Biochemist: The target is a protein from a Candidatus Aminicenantes bacterium that contains a primosomal protein N C-terminal domain. Its sequence, possibly just one domain, is: MREQLGYPPFSHLACLRLRGNSKKQTAEAVRDLSRGIRDILLRWPKRRKEIQVLGPVEAPISRIKGKYRWQILVKSKSASLLQHLLNEIERLSKKLLRSSGVHLILDVDPYQMI

The starting design is an 82-residue helical minibinder: SLREQVRRLRKAAEKEKKLVEEAKKKYGKITPDTKEWIAKAEKMAKLLKKMGDDPEALIPVLKEMGTELMFAYVGILQANSQ

Where does it sit?

Structural biologist: Its third helix lies across the target's strands, covering Leu13, Leu54 and Leu73 beside Lys75. Target loops carrying Phe10, Val57 and Tyr111 border that patch. The structures and binding effects I describe may be plausible, but all are computed, not measured.

Biochemist: Do the binder replacements P60R and V61M improve recognition of the target?

Structural biologist: No, predicted recognition worsens greatly. In the third helix, binder Pro60 rests against target Phe10, which Val61 only grazes. The mutant cannot be placed reliably, so the cause is unclear. The starting design stays.

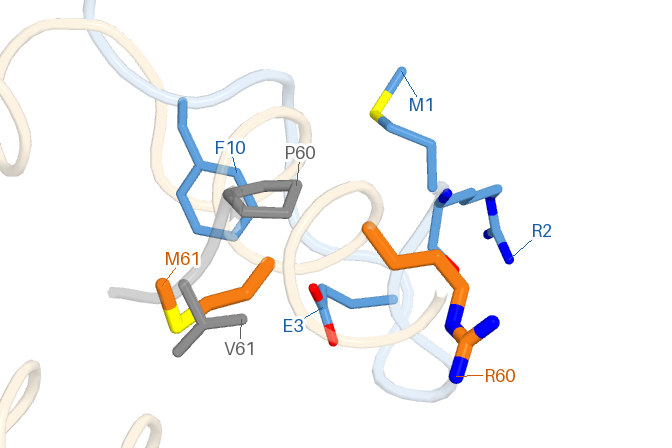
P60R and V61M laid onto the earlier pose near target Met1, Arg2, Glu3 and Phe10, with old side chains gray, new ones orange and target residues blue. Dashes in these pictures mark polar contacts in a single prediction; the discussion ignores those that don't recur across predictions.

Biochemist: What do E64A and Q78D do to affinity?

Structural biologist: They lower predicted affinity sharply. Binder Glu64 and Gln78 hydrogen-bond to the backbone of target Ser11 and Gly55, respectively. Ala64 still touches target Phe10, but both bonds disappear, which may loosen the helix at two separate points.

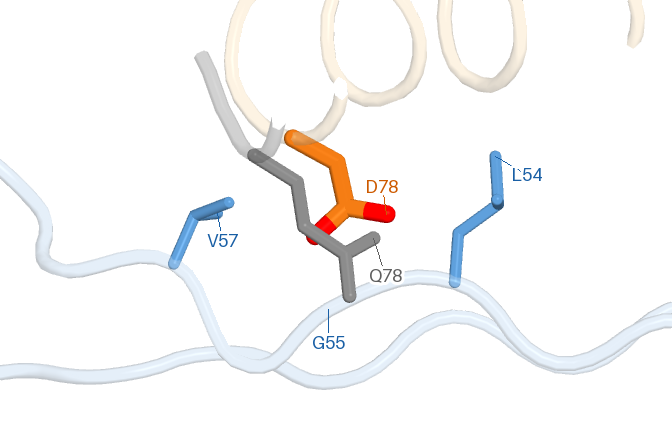
Q78D beside target Leu54, Gly55 and Val57.

Biochemist: What happens to binding with E16Q, V74L and L77A?

Structural biologist: It probably deteriorates. Leu74 keeps valine's target partners, Leu54, Val57 and Leu73, and binder positions 16 and 77 have little contact to lose. The cost may be indirect, since binder Gln78 lets go of target Gly55, and Gln5 of target Tyr111.

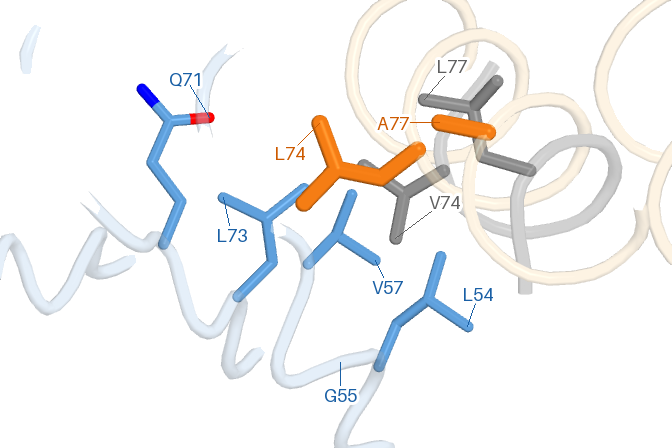
V74L and L77A near target Leu54, Val57 and Leu73.

Biochemist: Is complex formation favoured or disfavoured by E16T with E68I?

Structural biologist: Strongly disfavoured, in the prediction. Neither new side chain holds a steady contact, and the binder shifts. Isoleucine cannot make Glu68's salt bridge to target Lys75, a plausible part of the loss.

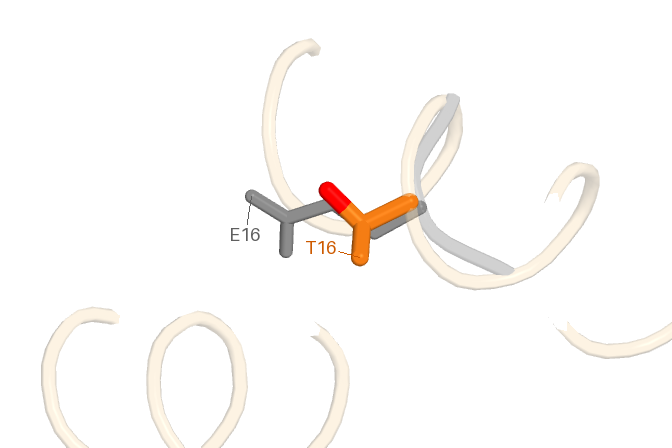
E16T, with the old binder laid onto the new pose and no target residue close enough to draw.

Biochemist: Might the mutant with T67H and Q78F bind more poorly?

Structural biologist: No, it is predicted to bind better, and becomes the best design so far. Where Thr67 touches target Leu13 and Lys75, His67 hydrogen-bonds to target Ser11 and meets His12, Leu13 and Tyr111. Phe78 trades a hydrogen bond for broad packing across target Leu54, Gly55, Pro56 and Val57, a largely nonpolar stretch suited to a ring. The pose also moves, and neither replacement can be credited alone.

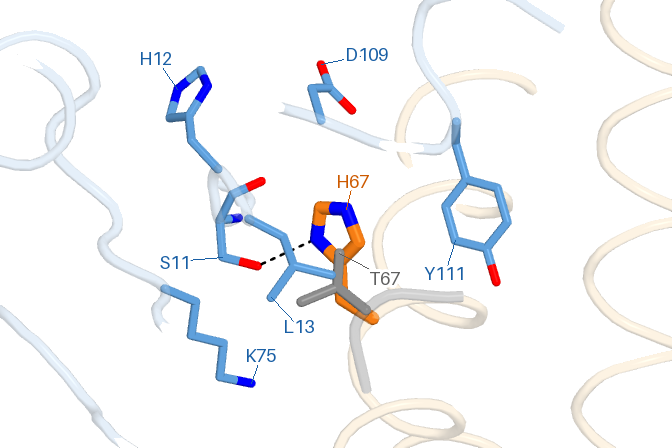
T67H among target Ser11, His12, Leu13, Lys75 and Tyr111.

Biochemist: On that background, do R8W and P60D improve recognition?

Structural biologist: No, modelled recognition is far worse, with no dependable pose. Binder Arg8, in the first helix, lies against target Ile114, and Pro60 against target Phe10. Aspartate may be a poor partner for that ring, though the bulky tryptophan could also matter.

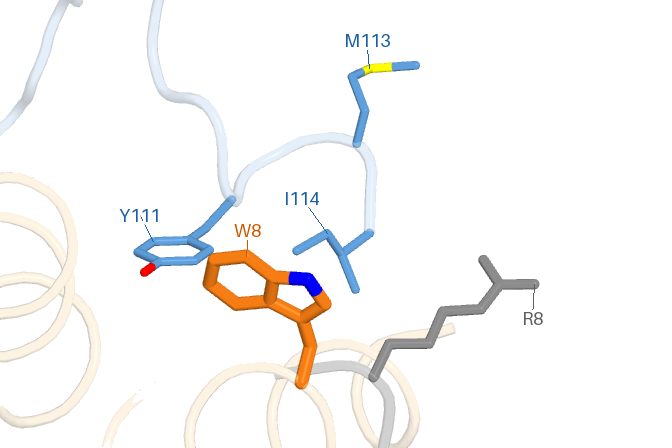
R8W laid onto the earlier pose near target Tyr111, Met113 and Ile114.

Biochemist: What do E64T and F71H do to affinity?

Structural biologist: Computed affinity falls steeply, and the placement becomes uncertain. Binder Phe71 covers target Leu13, Leu54 and Leu73 at the site's centre, where a smaller, more polar histidine probably fits badly. Threonine may also be too short for Glu64's bonds to target Ser11.

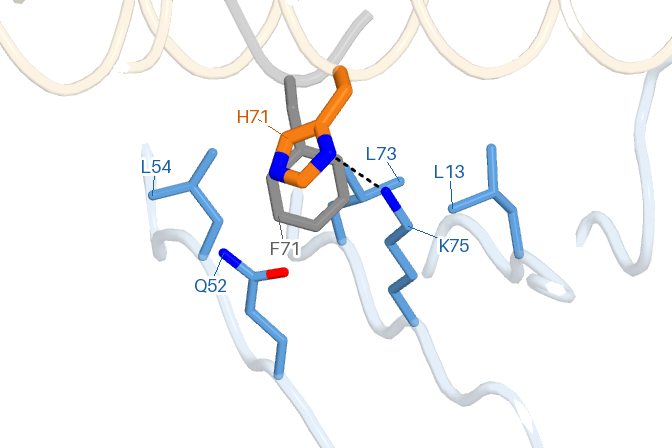
F71H among target Leu13, Gln52, Leu54, Leu73 and Lys75.

Biochemist: What happens when the binder carries V74M and L77M?

Structural biologist: Predicted binding deteriorates badly. Met74 adds target Gln71 to valine's contacts, while Met77 only skims target Val57, which leucine covers. The binder shifts, taking Lys63 and His67 off target Tyr111. Both larger residues at 74 accompany losses, so space there may be tight.

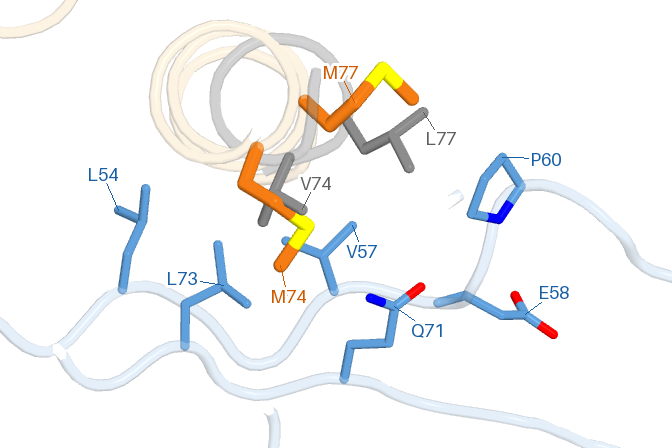
V74M and L77M near target Leu54, Val57, Gln71 and Leu73.

Biochemist: Do E64R and Y73F favour or disfavour the complex?

Structural biologist: They are predicted to disfavour it heavily. Binder Phe73 sits closer against target Pro60 than tyrosine does, but Arg64 gives up target Phe10 and Ser11 for a hydrogen bond to the backbone of Pro9. A longer, positive side chain seems ill matched to this loop.

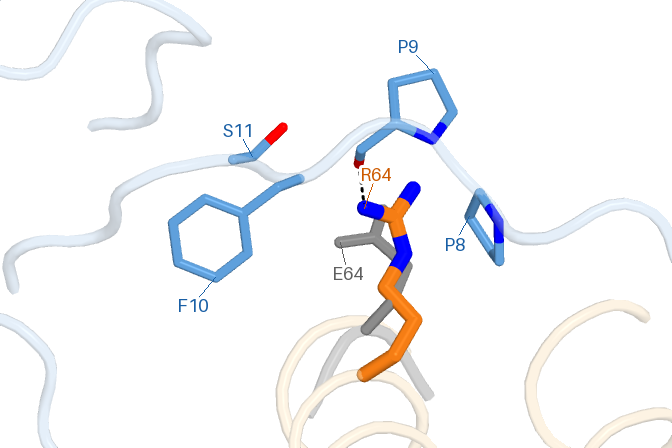
E64R beside target Pro8, Pro9, Phe10 and Ser11.

Biochemist: Might W37E, A57T and L77F together weaken binding?

Structural biologist: Yes, much poorer binding is expected. In the second helix, Glu37 swaps tryptophan's contact with target Leu54 for a salt bridge to Lys75. Phe77 reaches target Pro60 as well as Val57, and binder position 57 still lacks steady contact. The pose shifts and binder Met70 leaves target Leu13, so lost nonpolar cover may outweigh the gains.

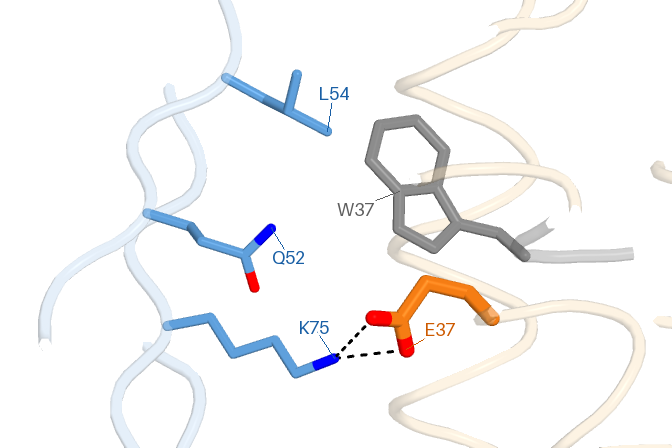
W37E near target Gln52, Leu54 and Lys75.

Biochemist: Do E64L and F71Y confer improved recognition?

Structural biologist: No, predicted recognition drops severely. Leu64 meets target Tyr7 instead of bonding to Serim11's loop, and Tyr71 loses phenylalanine's contacts with target Gln52 and Leu54. Even an added hydroxyl may be unwelcome at the centre, though its effect is not isolated.

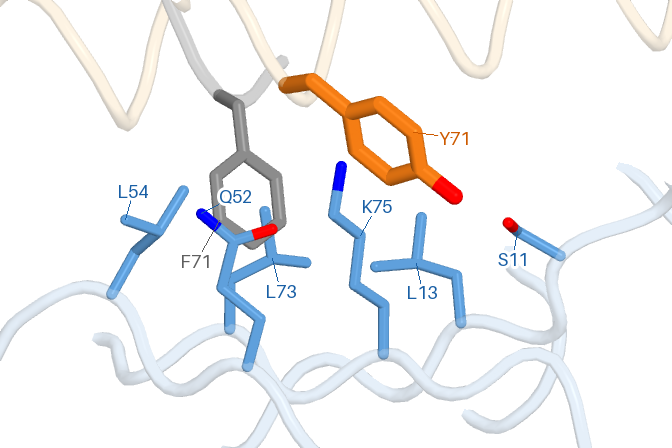
F71Y among target Leu13, Gln52, Leu54, Leu73 and Lys75.

Biochemist: What do M51I, A57T and Y73F do to affinity?

Structural biologist: They greatly lower the expected affinity. Beforehand, binder Met51, in a loop, touches target Tyr7, while the other two hardly engage. With no trustworthy pose for the mutant, the contacts do not explain the loss.

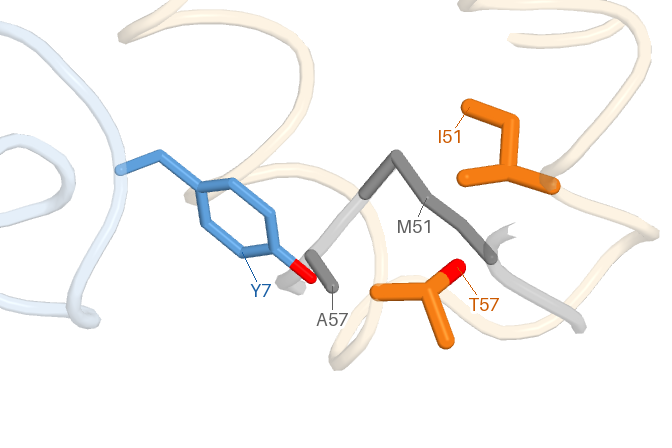
M51I and A57T laid onto the earlier pose near target Tyr7.

Biochemist: What happens to binding with H67T and M70R?

Structural biologist: It is predicted to improve, making this the best design so far. The contacts hardly explain why. The restored Thr67 keeps target Leu13 but loses histidine's bonds to Ser11. Arg70 retains only Leu73 of methionine's target partners and approaches the like-charged target Arg17. Binder Phe71 does gain target Val74. The design now differs from the start only by M70R and Q78F, so histidine is dispensable here.

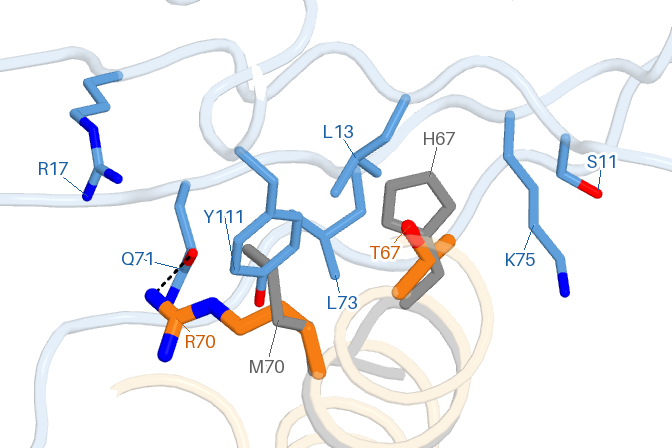
M70R and H67T near target Ser11, Leu13, Arg17, Gln71 and Leu73.

Biochemist: Is complex formation favoured or disfavoured by adding F71Q and G75K?

Structural biologist: Strongly disfavoured, by prediction, with no reliable arrangement. Glutamine probably cannot replace Phe71's ring over the target leucines, and lysine adds bulk and charge where binder Gly75 just brushes target Leu54.

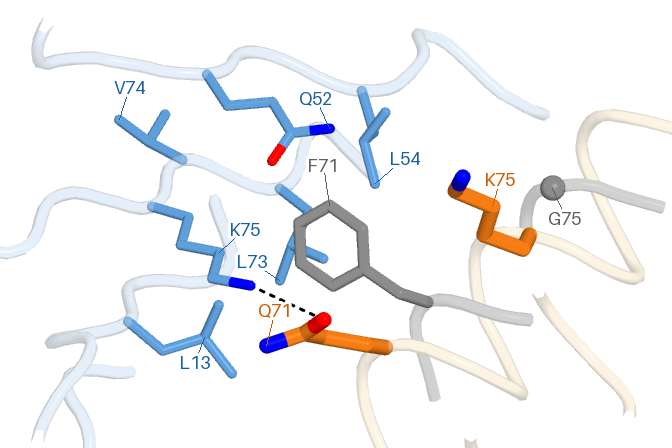
F71Q and G75K near target Leu13, Leu54, Leu73 and Lys75.

Biochemist: Might G75K with F78M bind more poorly?

Structural biologist: Yes, far poorer binding is expected. Met78 lacks the ring's contact with target Pro56. The binder's new Lys75 settles on target Leu54 while binder Trp37 leaves it, which suggests crowding.

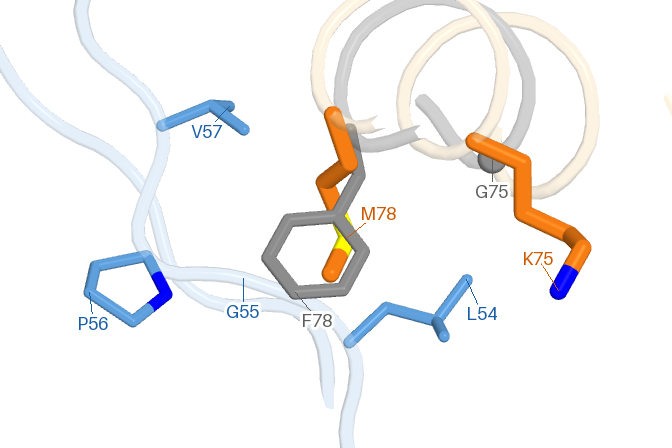
F78M and G75K beside target Leu54, Gly55, Pro56 and Val57.

Biochemist: Do E64F and F71D improve recognition?

Structural biologist: No, computed recognition is much worse, and no convincing pose emerges. Phenylalanine cannot make Glu64's hydrogen bond to target Ser11, and burying aspartate among the target leucines would probably be costly.

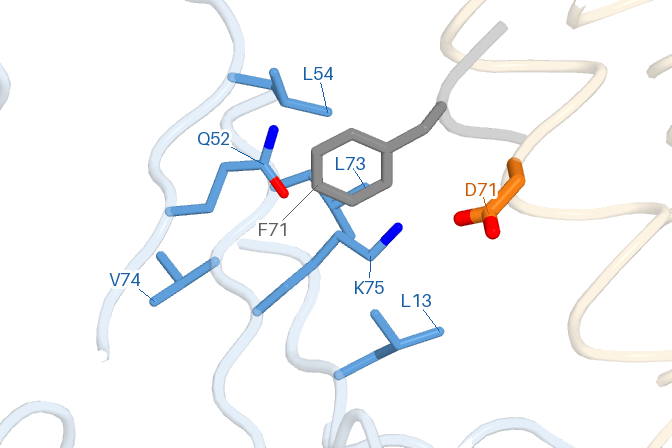
F71D among target Leu13, Leu54, Leu73 and Lys75.

Biochemist: What do E16H, W37F and G66I do to affinity?

Structural biologist: They raise predicted affinity, and all three are kept. His16 lies against target Ile114, whereas glutamate only grazes Tyr111. Ile66 exchanges glycine's backbone hydrogen bond to target Tyr111 for packing against it. Phe37 touches target Leu54 more lightly than tryptophan, and binder Phe78 leaves that residue. Meanwhile binder Leu19 gains target Ile114, and Arg70 bonds to the backbone of target Pro110 and Met113. A closer fit to the target's C-terminal loop may explain the gain, though no replacement is isolated.

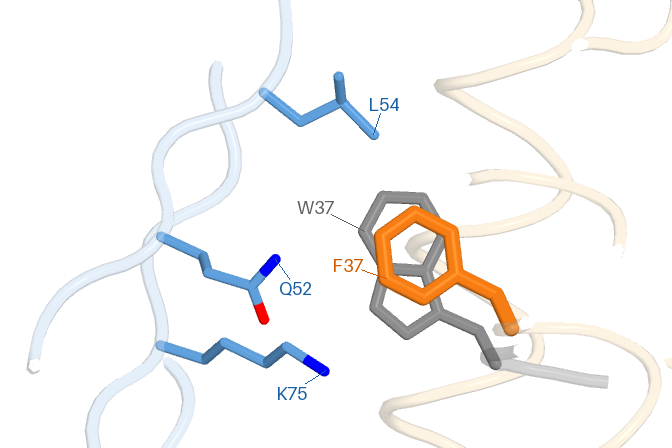
W37F near target Gln52, Leu54 and Lys75.

Biochemist: Which design is best overall?

Structural biologist: That one, carrying E16H, W37F, G66I, M70R and Q78F. It is predicted to bind far better than the start, with a confidently modelled interface: SLREQVRRLRKAAEKHKKLVEEAKKKYGKITPDTKEFIAKAEKMAKLLKKMGDDPEALIPVLKEMITELRFAYVGILFANSQ

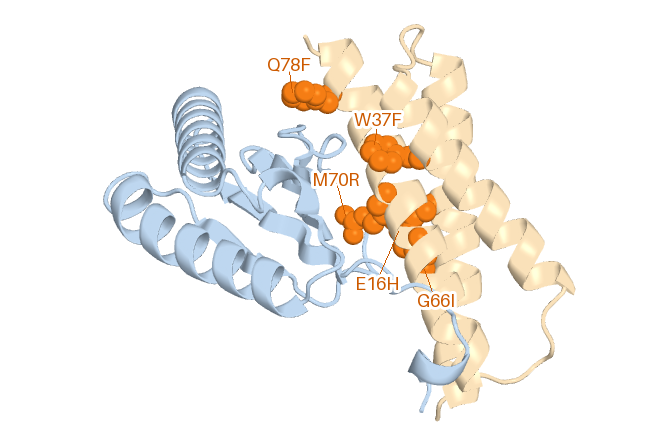
The final complex, with the target pale blue, the binder pale orange and side chains that differ from the start as orange spheres.

Biochemist: What does this target want from a binder?

Structural biologist: The predictions favour a helix with a nonpolar centre: Phe71 and a compact Val74 over the target's leucines, then Leu77 and an aromatic Phe78 by target Val57. Polar anchors sit alongside, with Glu64 bonding to the backbone of target Ser11 and Glu68 pairing with target Lys75, while binder Pro60 meets target Phe10. The target's C-terminal loop takes packing from His16, Leu19 and Ile66, and hydrogen bonds from Arg70.

They argue against polar or charged residues at binder position 71, extra bulk at 74 or 75, and replacing Pro60, Glu64 or Glu68. Because the replacements come in groups, each of these preferences is an inference.